Client: The target is a heavy-metal-binding protein from Pedobacter: MKKLLTLAAGTLLFLSSCATRVNYIGRTYNPTTDVELFFNTNDVPKKFEVIGKIQGENYGFRNFERLQTKIVEEAKKHGADAIIISGMGDQFLGSEKKTTTETKGTTTTSTTTRADATVPTITADFIKYK
The starting minibinder is: VLLFLDQLIKTKPDFKEELTDAKEMIEKYRENGGNEESKEEIIEKAKEIAKKMSDAPNPQIGEKVLQIIKAFIND

Modelled complex:
Amino acid sequence: MKKLLTLAAGTLLFLSSCATRVNYIGRTYNPTTDVELFFNTNDVPKKFEVIGKIQGENYGFRNFERLQTKIVEEAKKHGADAIIISGMGDQFLGSEKKTTTETKGTTTTSTTTRADATVPTITADFIKYK
Amino acid sequence: VLLFLDQLIKTKPDFKEELTDAKEMIEKYRENGGNEESKEEIIEKAKEIAKKMSDAPNPQIGEKVLQIIKAFIND
């Protein structure tokens, strides 16, 4: 019981701390160990074929460093020879304007906050050399 | 780990010195806990690199360099 509860708590913490999410659409080949990374298609020195596209997002605490590492790991897992980074930035998810009015005895307090929901994002193409 | 910046240094050897300087500035900024004055210096360095790259065959890469450097100092 305690070990099972500890495993559940540990798994839940992993899910919360694993706020880096990727969505890959494409083909999967035998995993690769070395993946080259480019920031412009013109920098790729060989003929290539795009095998898939990935979008990565980092929720919670901003961690662009983890997001970049996750993208490279996914490229290796799916057998890409290289990655072309097509987009980087913050994805806007929405705005919320919240006004809280609270009365305590004869005192009324009104607080208005605005929160923009943004997440660091990376979009990229996975490629294989021909 | 400044992976994207390391890859820029590897793939853009003509700008290796400038990009390495920027990398070292970011590493020092992170080690010292960060402050707005150091952050401003790093942003100005990144703008200088981007300007120099705008005269190269791939002028759009300079904007990506600026975005990458800003991303690392905002972590």

Consultant: Every structure and binding outcome here is a prediction from modelled complexes, not a measurement.

Client: What happens on changing the binder's leucine 8 to methionine and isoleucine 68 to methionine?

Consultant: Computed binding drops sharply. Both original residues rest against the target's Phe39, and Ile68 also meets target Met88. The mutant has no reliable docked position, so contacts cannot explain the loss. The starting sequence remains the working design.

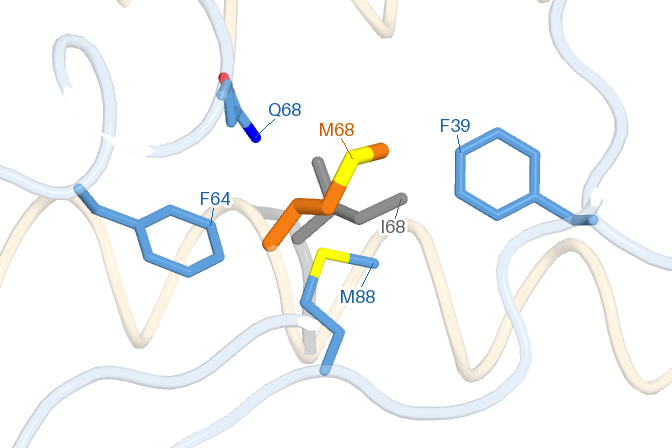
Isoleucine 68 to methionine near target Phe39 and Met88, with the old side chain gray, the new one orange and target residues blue. Each close-up shows one of several predicted models, with close polar atoms joined by dashes; the text counts only contacts that most of the models share.

Client: And valine 1 to proline, tyrosine 29 to histidine, asparagine 32 to glutamate and lysine 64 to leucine?

Consultant: Computed binding goes up, making this the working design. Binder Lys64 hydrogen-bonds to the target backbone at Phe39 and Ile85. Leucine gives that up but nestles against target Phe39, Ile85, Gly87 and Met88, a greasy patch that may disfavor a charge. Pro1 loses backbone hydrogen bonds to target Glu65 and Gln68, while positions 29 and 32 make no lasting contact. No replacement can take sole credit.

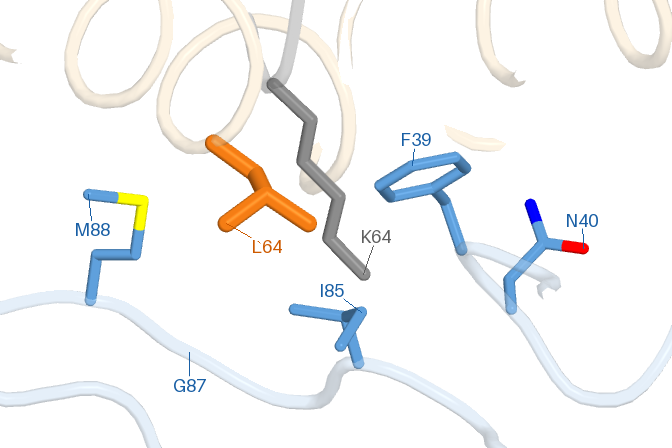
Lysine 64 to leucine beside target Phe39, Ile85, Gly87 and Met88.

Client: What about leucine 3 to serine, isoleucine 68 to serine, phenylalanine 72 to glutamate and aspartate 75 to glutamine?

Consultant: Computed binding goes far down, and no dependable pose emerges. Three hydrophobic side chains turn polar, probably stripping cover from target Phe39, Phe64 and Met88. Glu72 could also repel target Glu65.

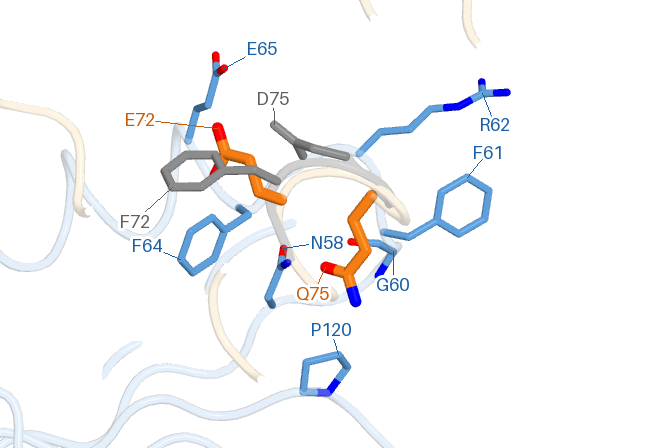
Phenylalanine 72 to glutamate and aspartate 75 to glutamine, overlaid on the earlier pose near target Arg62, Phe64 and Glu65.

Client: Leucine 3 to isoleucine with aspartate 75 to tyrosine?

Consultant: Computed binding falls. Ile3 still touches target Gln68 and adds a backbone hydrogen bond. But Asp75 hydrogen-bonds to the target backbone from Asn63 to Glu65, whereas tyrosine finds no stable contact. Losing that anchor is the likelier cause.

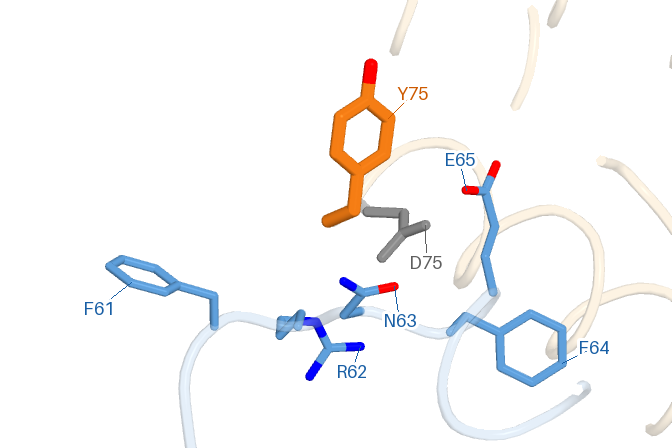
Aspartate 75 to tyrosine near target Asn63, Phe64 and Glu65.

Client: Proline 1 to valine, histidine 29 to phenylalanine, glycine 62 to alanine and leucine 64 to lysine?

Consultant: Computed binding goes down. Lysine regains its backbone hydrogen bonds but fits against less of the target, again suggesting a charge is unwelcome there. Val1 leans on target Glu65, and positions 29 and 62 stay off the interface, though any could contribute.

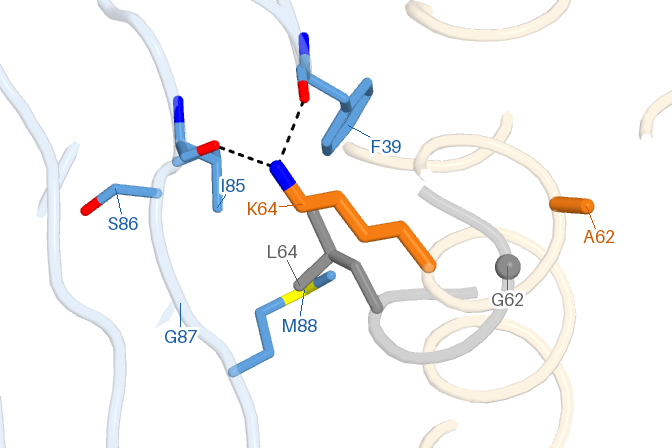
Leucine 64 to lysine and glycine 62 to alanine, with target Phe39, Ile85 and Met88.

Client: Lysine 12 to tyrosine and isoleucine 68 to methionine?

Consultant: Computed binding rises, and this becomes the working design. Tyr12 swaps a salt bridge with target Asp43 for a hydrogen bond. Met68 keeps isoleucine's contacts with target Phe39 and Met88, and binder Gln7 gains a hydrogen bond to the backbone of target Leu37. Which replacement helps is unresolved.

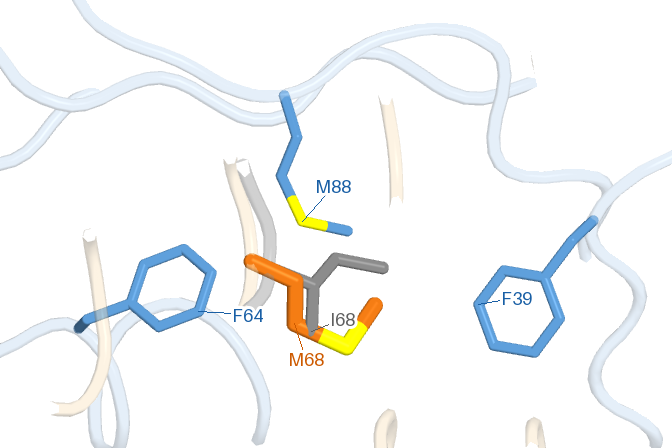
Isoleucine 68 to methionine among target Phe39, Phe64 and Met88.

Client: Leucine 2 to methionine, glutamine 7 to phenylalanine, glutamine 67 to methionine and aspartate 75 to glutamine?

Consultant: Down goes computed binding. Phe7 cannot make glutamine's hydrogen bond, and Gln75 loses aspartate's hold on the target backbone, perhaps the greater cost. Met67 loosens contact with target Met88, and position 2 stays peripheral.

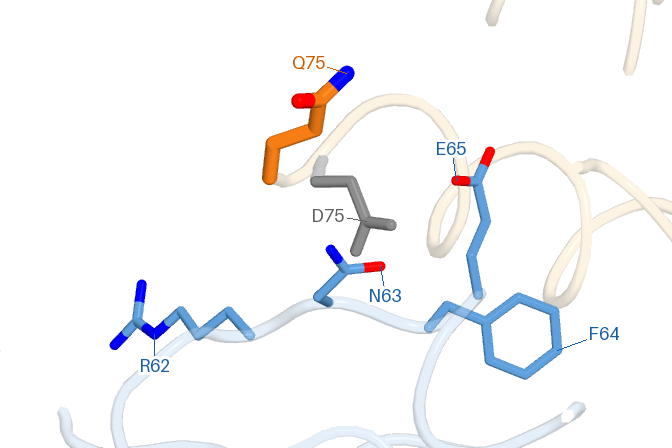
Aspartate 75 to glutamine near target Arg62, Asn63, Phe64 and Glu65.

Client: Proline 1 to lysine and arginine 30 to glutamate?

Consultant: Computed binding declines. Lys1 gains a backbone hydrogen bond to target Glu65, but Arg30's salt bridge to that residue disappears. Reversing a charge near an acidic partner plausibly outweighs the gain.

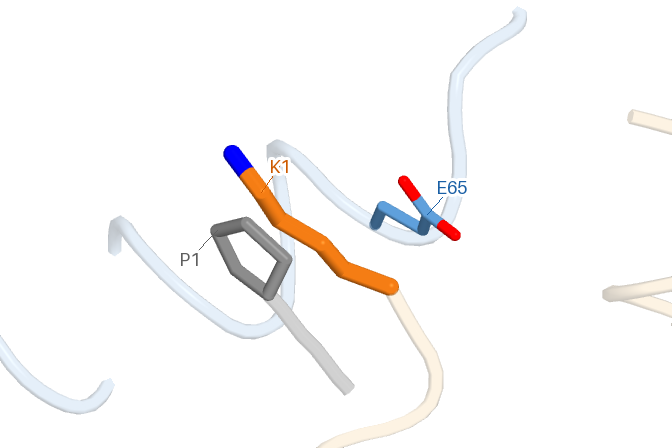
Proline 1 to lysine beside target Glu65.

Client: Glutamine 7 to arginine alone?

Consultant: Computed binding holds about level, so Gln7 stays. Arginine still lies against target Leu37 and Phe39 without the hydrogen bond, suggesting that bond is dispensable.

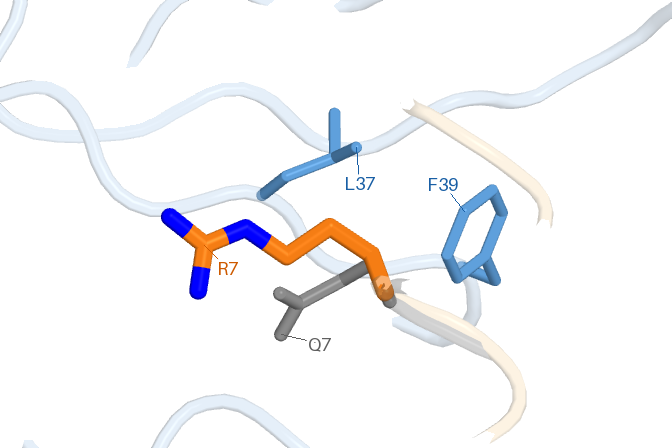
Glutamine 7 to arginine beside target Leu37 and Phe39.

Client: Proline 1 to tryptophan and glutamine 7 to asparagine?

Consultant: This mutant lowers computed binding. Trp1 settles on target Glu65, Asn7 keeps its neighbors but lacks the hydrogen bond, and binder Met68 leaves target Phe39. Since arginine manages without that bond, these contacts offer no clear explanation.

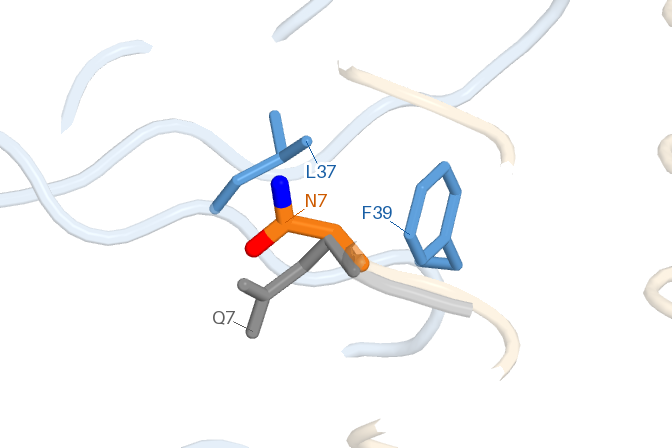
Glutamine 7 to asparagine beside target Leu37 and Phe39.

Client: Leucine 3 to serine, methionine 68 to lysine, phenylalanine 72 to glutamine and asparagine 74 to tyrosine?

Consultant: Computed binding plunges, leaving no trustworthy pose. Binder Met68 and Phe72 cover the target's Phe39, Met88 and Phe64, so charged or polar substitutes probably suit that surface poorly.

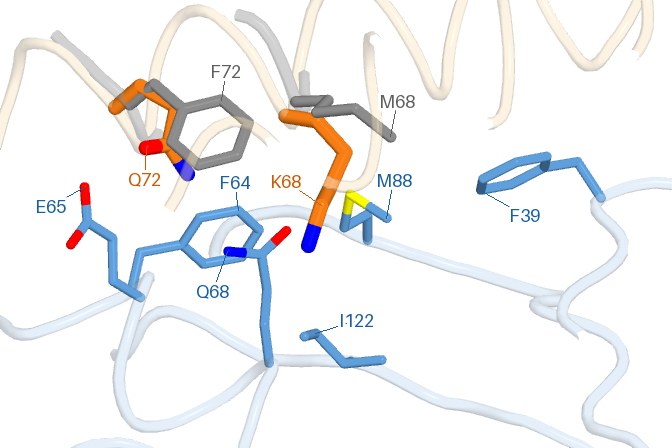
Methionine 68 to lysine and phenylalanine 72 to glutamine, overlaid on the earlier pose near target Phe39, Phe64 and Met88.

Client: Leucine 3 to glutamine, phenylalanine 4 to tyrosine, asparagine 58 to glutamine and methionine 68 to leucine?

Consultant: Computed binding goes down steeply. Tyr4 keeps phenylalanine's neighbors but brings a hydroxyl into a largely hydrophobic pocket, which may be costly. Leu68 shifts from target Phe39 to Phe64, Gln3 only grazes the target, and Gln58 gains a hydrogen bond to target Asp43. The culprit is uncertain.

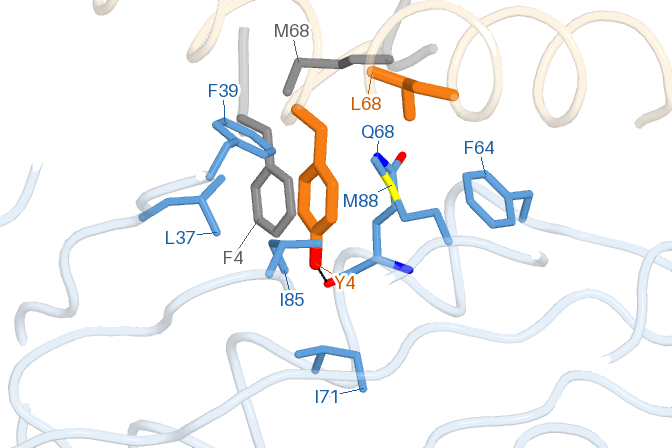
Phenylalanine 4 to tyrosine and methionine 68 to leucine, with target Leu37, Phe39, Ile85 and Met88.

Client: Leucine 8 to methionine by itself?

Consultant: Computed binding goes up, and the working design takes Met8. Like leucine, it touches target Phe39, and no contact is added, so the reason is unclear. Methionines at both 8 and 68 fare badly in the starting sequence, so their effect apparently depends on the surrounding residues.

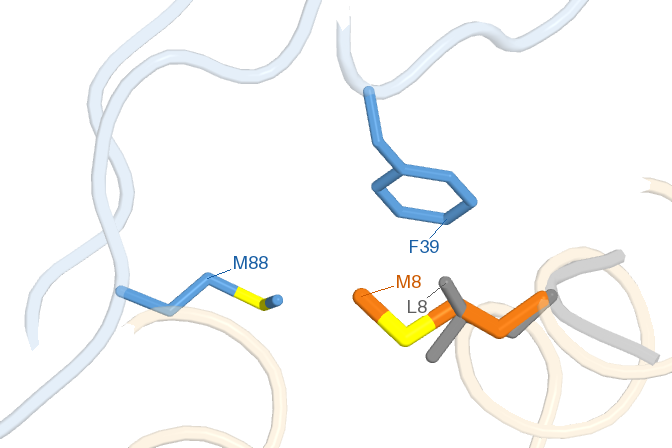
Leucine 8 to methionine near target Phe39 and Met88.

Client: Alanine 71 to leucine?

Consultant: Computed binding climbs, and Leu71 joins the working design. Alanine reaches only target Phe64, while leucine also meets Met88, Gly89 and Pro120. The larger side chain probably fills spare hydrophobic space.

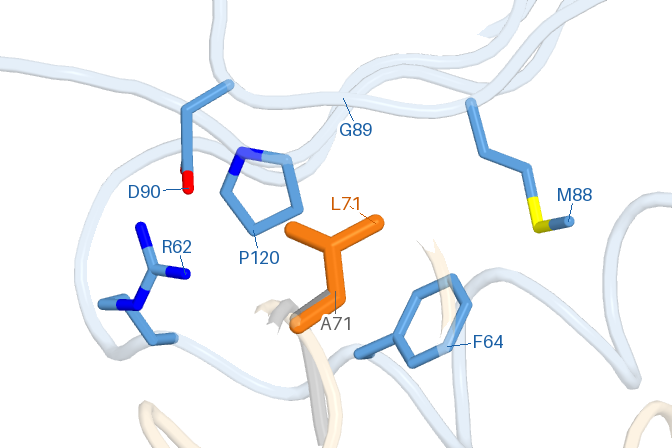
Alanine 71 to leucine among target Phe64, Met88, Gly89 and Pro120.

Client: Leucine 2 to valine, leucine 3 to arginine, leucine 64 to asparagine and phenylalanine 72 to leucine?

Consultant: Computed binding is essentially unchanged, and the working design stands. Val2 reaches target Val72, Arg3 loosens from target Gln68, and Leu72 stays on target Phe64. Asn64 retains only target Met88, so leucine seems inessential there, unless other changes compensate.

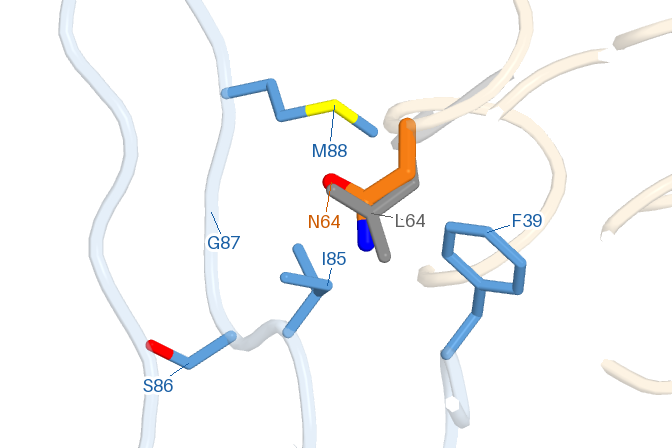
Leucine 64 to asparagine near target Gly87 and Met88.

Client: And phenylalanine 72 to leucine alone?

Consultant: Computed binding barely moves, so Phe72 stays. Leucine lets go of target Gln68 but still covers Phe64, suggesting an aromatic ring is optional.

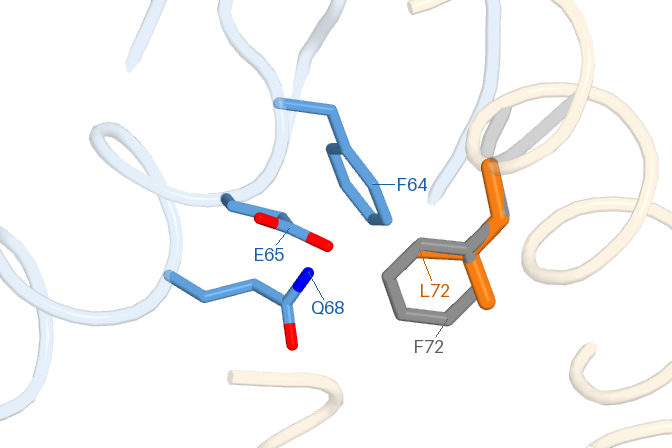
Phenylalanine 72 to leucine near target Phe64 and Gln68.

Client: Phenylalanine 4 to leucine and asparagine 58 to glutamine?

Consultant: Computed binding slips lower, a clear loss. Leu4 no longer reaches target Ile85 and Ile122, probably leaving the pocket underfilled. Position 58 only skims the target either way.

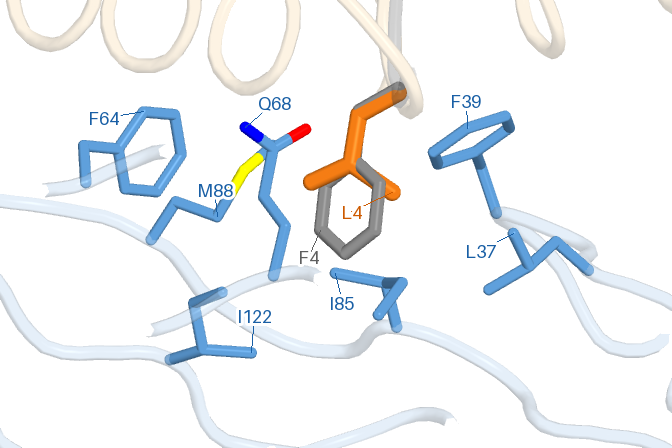
Phenylalanine 4 to leucine, with target Leu37, Phe39, Ile85 and Ile122.

Client: Leucine 2 to histidine?

Consultant: Computed binding stays about the same, and Leu2 remains. Both side chains merely brush target Glu65 and Gln68.

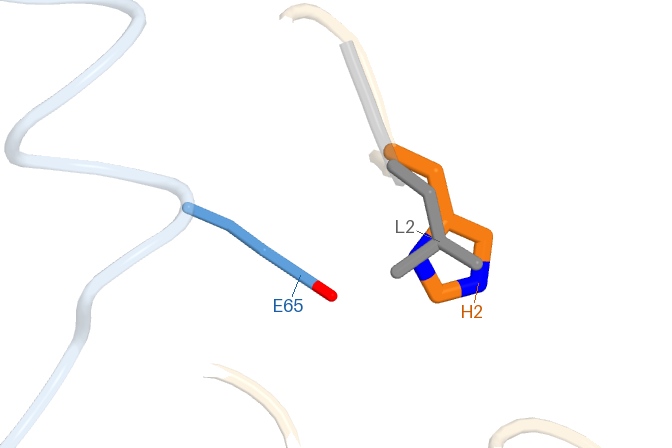
Leucine 2 to histidine near target Glu65.

Client: Which design comes out best?

Consultant: The working design carrying Pro1, Met8, Tyr12, His29, Glu32, Leu64, Met68 and Leu71, whose computed binding is far above the start: PLLFLDQMIKTYPDFKEELTDAKEMIEKHREEGGNEESKEEIIEKAKEIAKKMSDAPNPQIGELVLQMIKLFIND

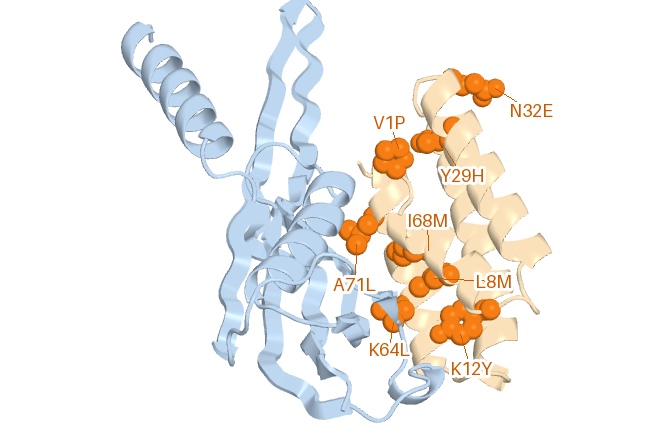
The final complex, with the target pale blue, the binder pale orange and side chains differing from the start as orange spheres.

Client: What does this target want from a binder?

Consultant: The predictions favor hydrophobic cover for the target's Leu37, Phe39, Phe64, Ile85 and Met88. On the binder, that means phenylalanine deep in the pocket at 4, methionine at 8 and 68 in this background, leucine at 71, and phenylalanine or leucine at 72. An uncharged residue seems preferable at 64. Single replacements support Met8 and Leu71 most directly.

Around the edge, they favor binder Asp75 against the target backbone, Arg30 paired with target Glu65, and Tyr12 bonding to target Asp43. Position 2 is permissive, and 7 accepts glutamine or arginine.

They disfavor polar or charged residues at binder 68 and 72, leucine or tyrosine at 4, glutamate at 30 and replacing Asp75, though each warning comes from mutants with several replacements.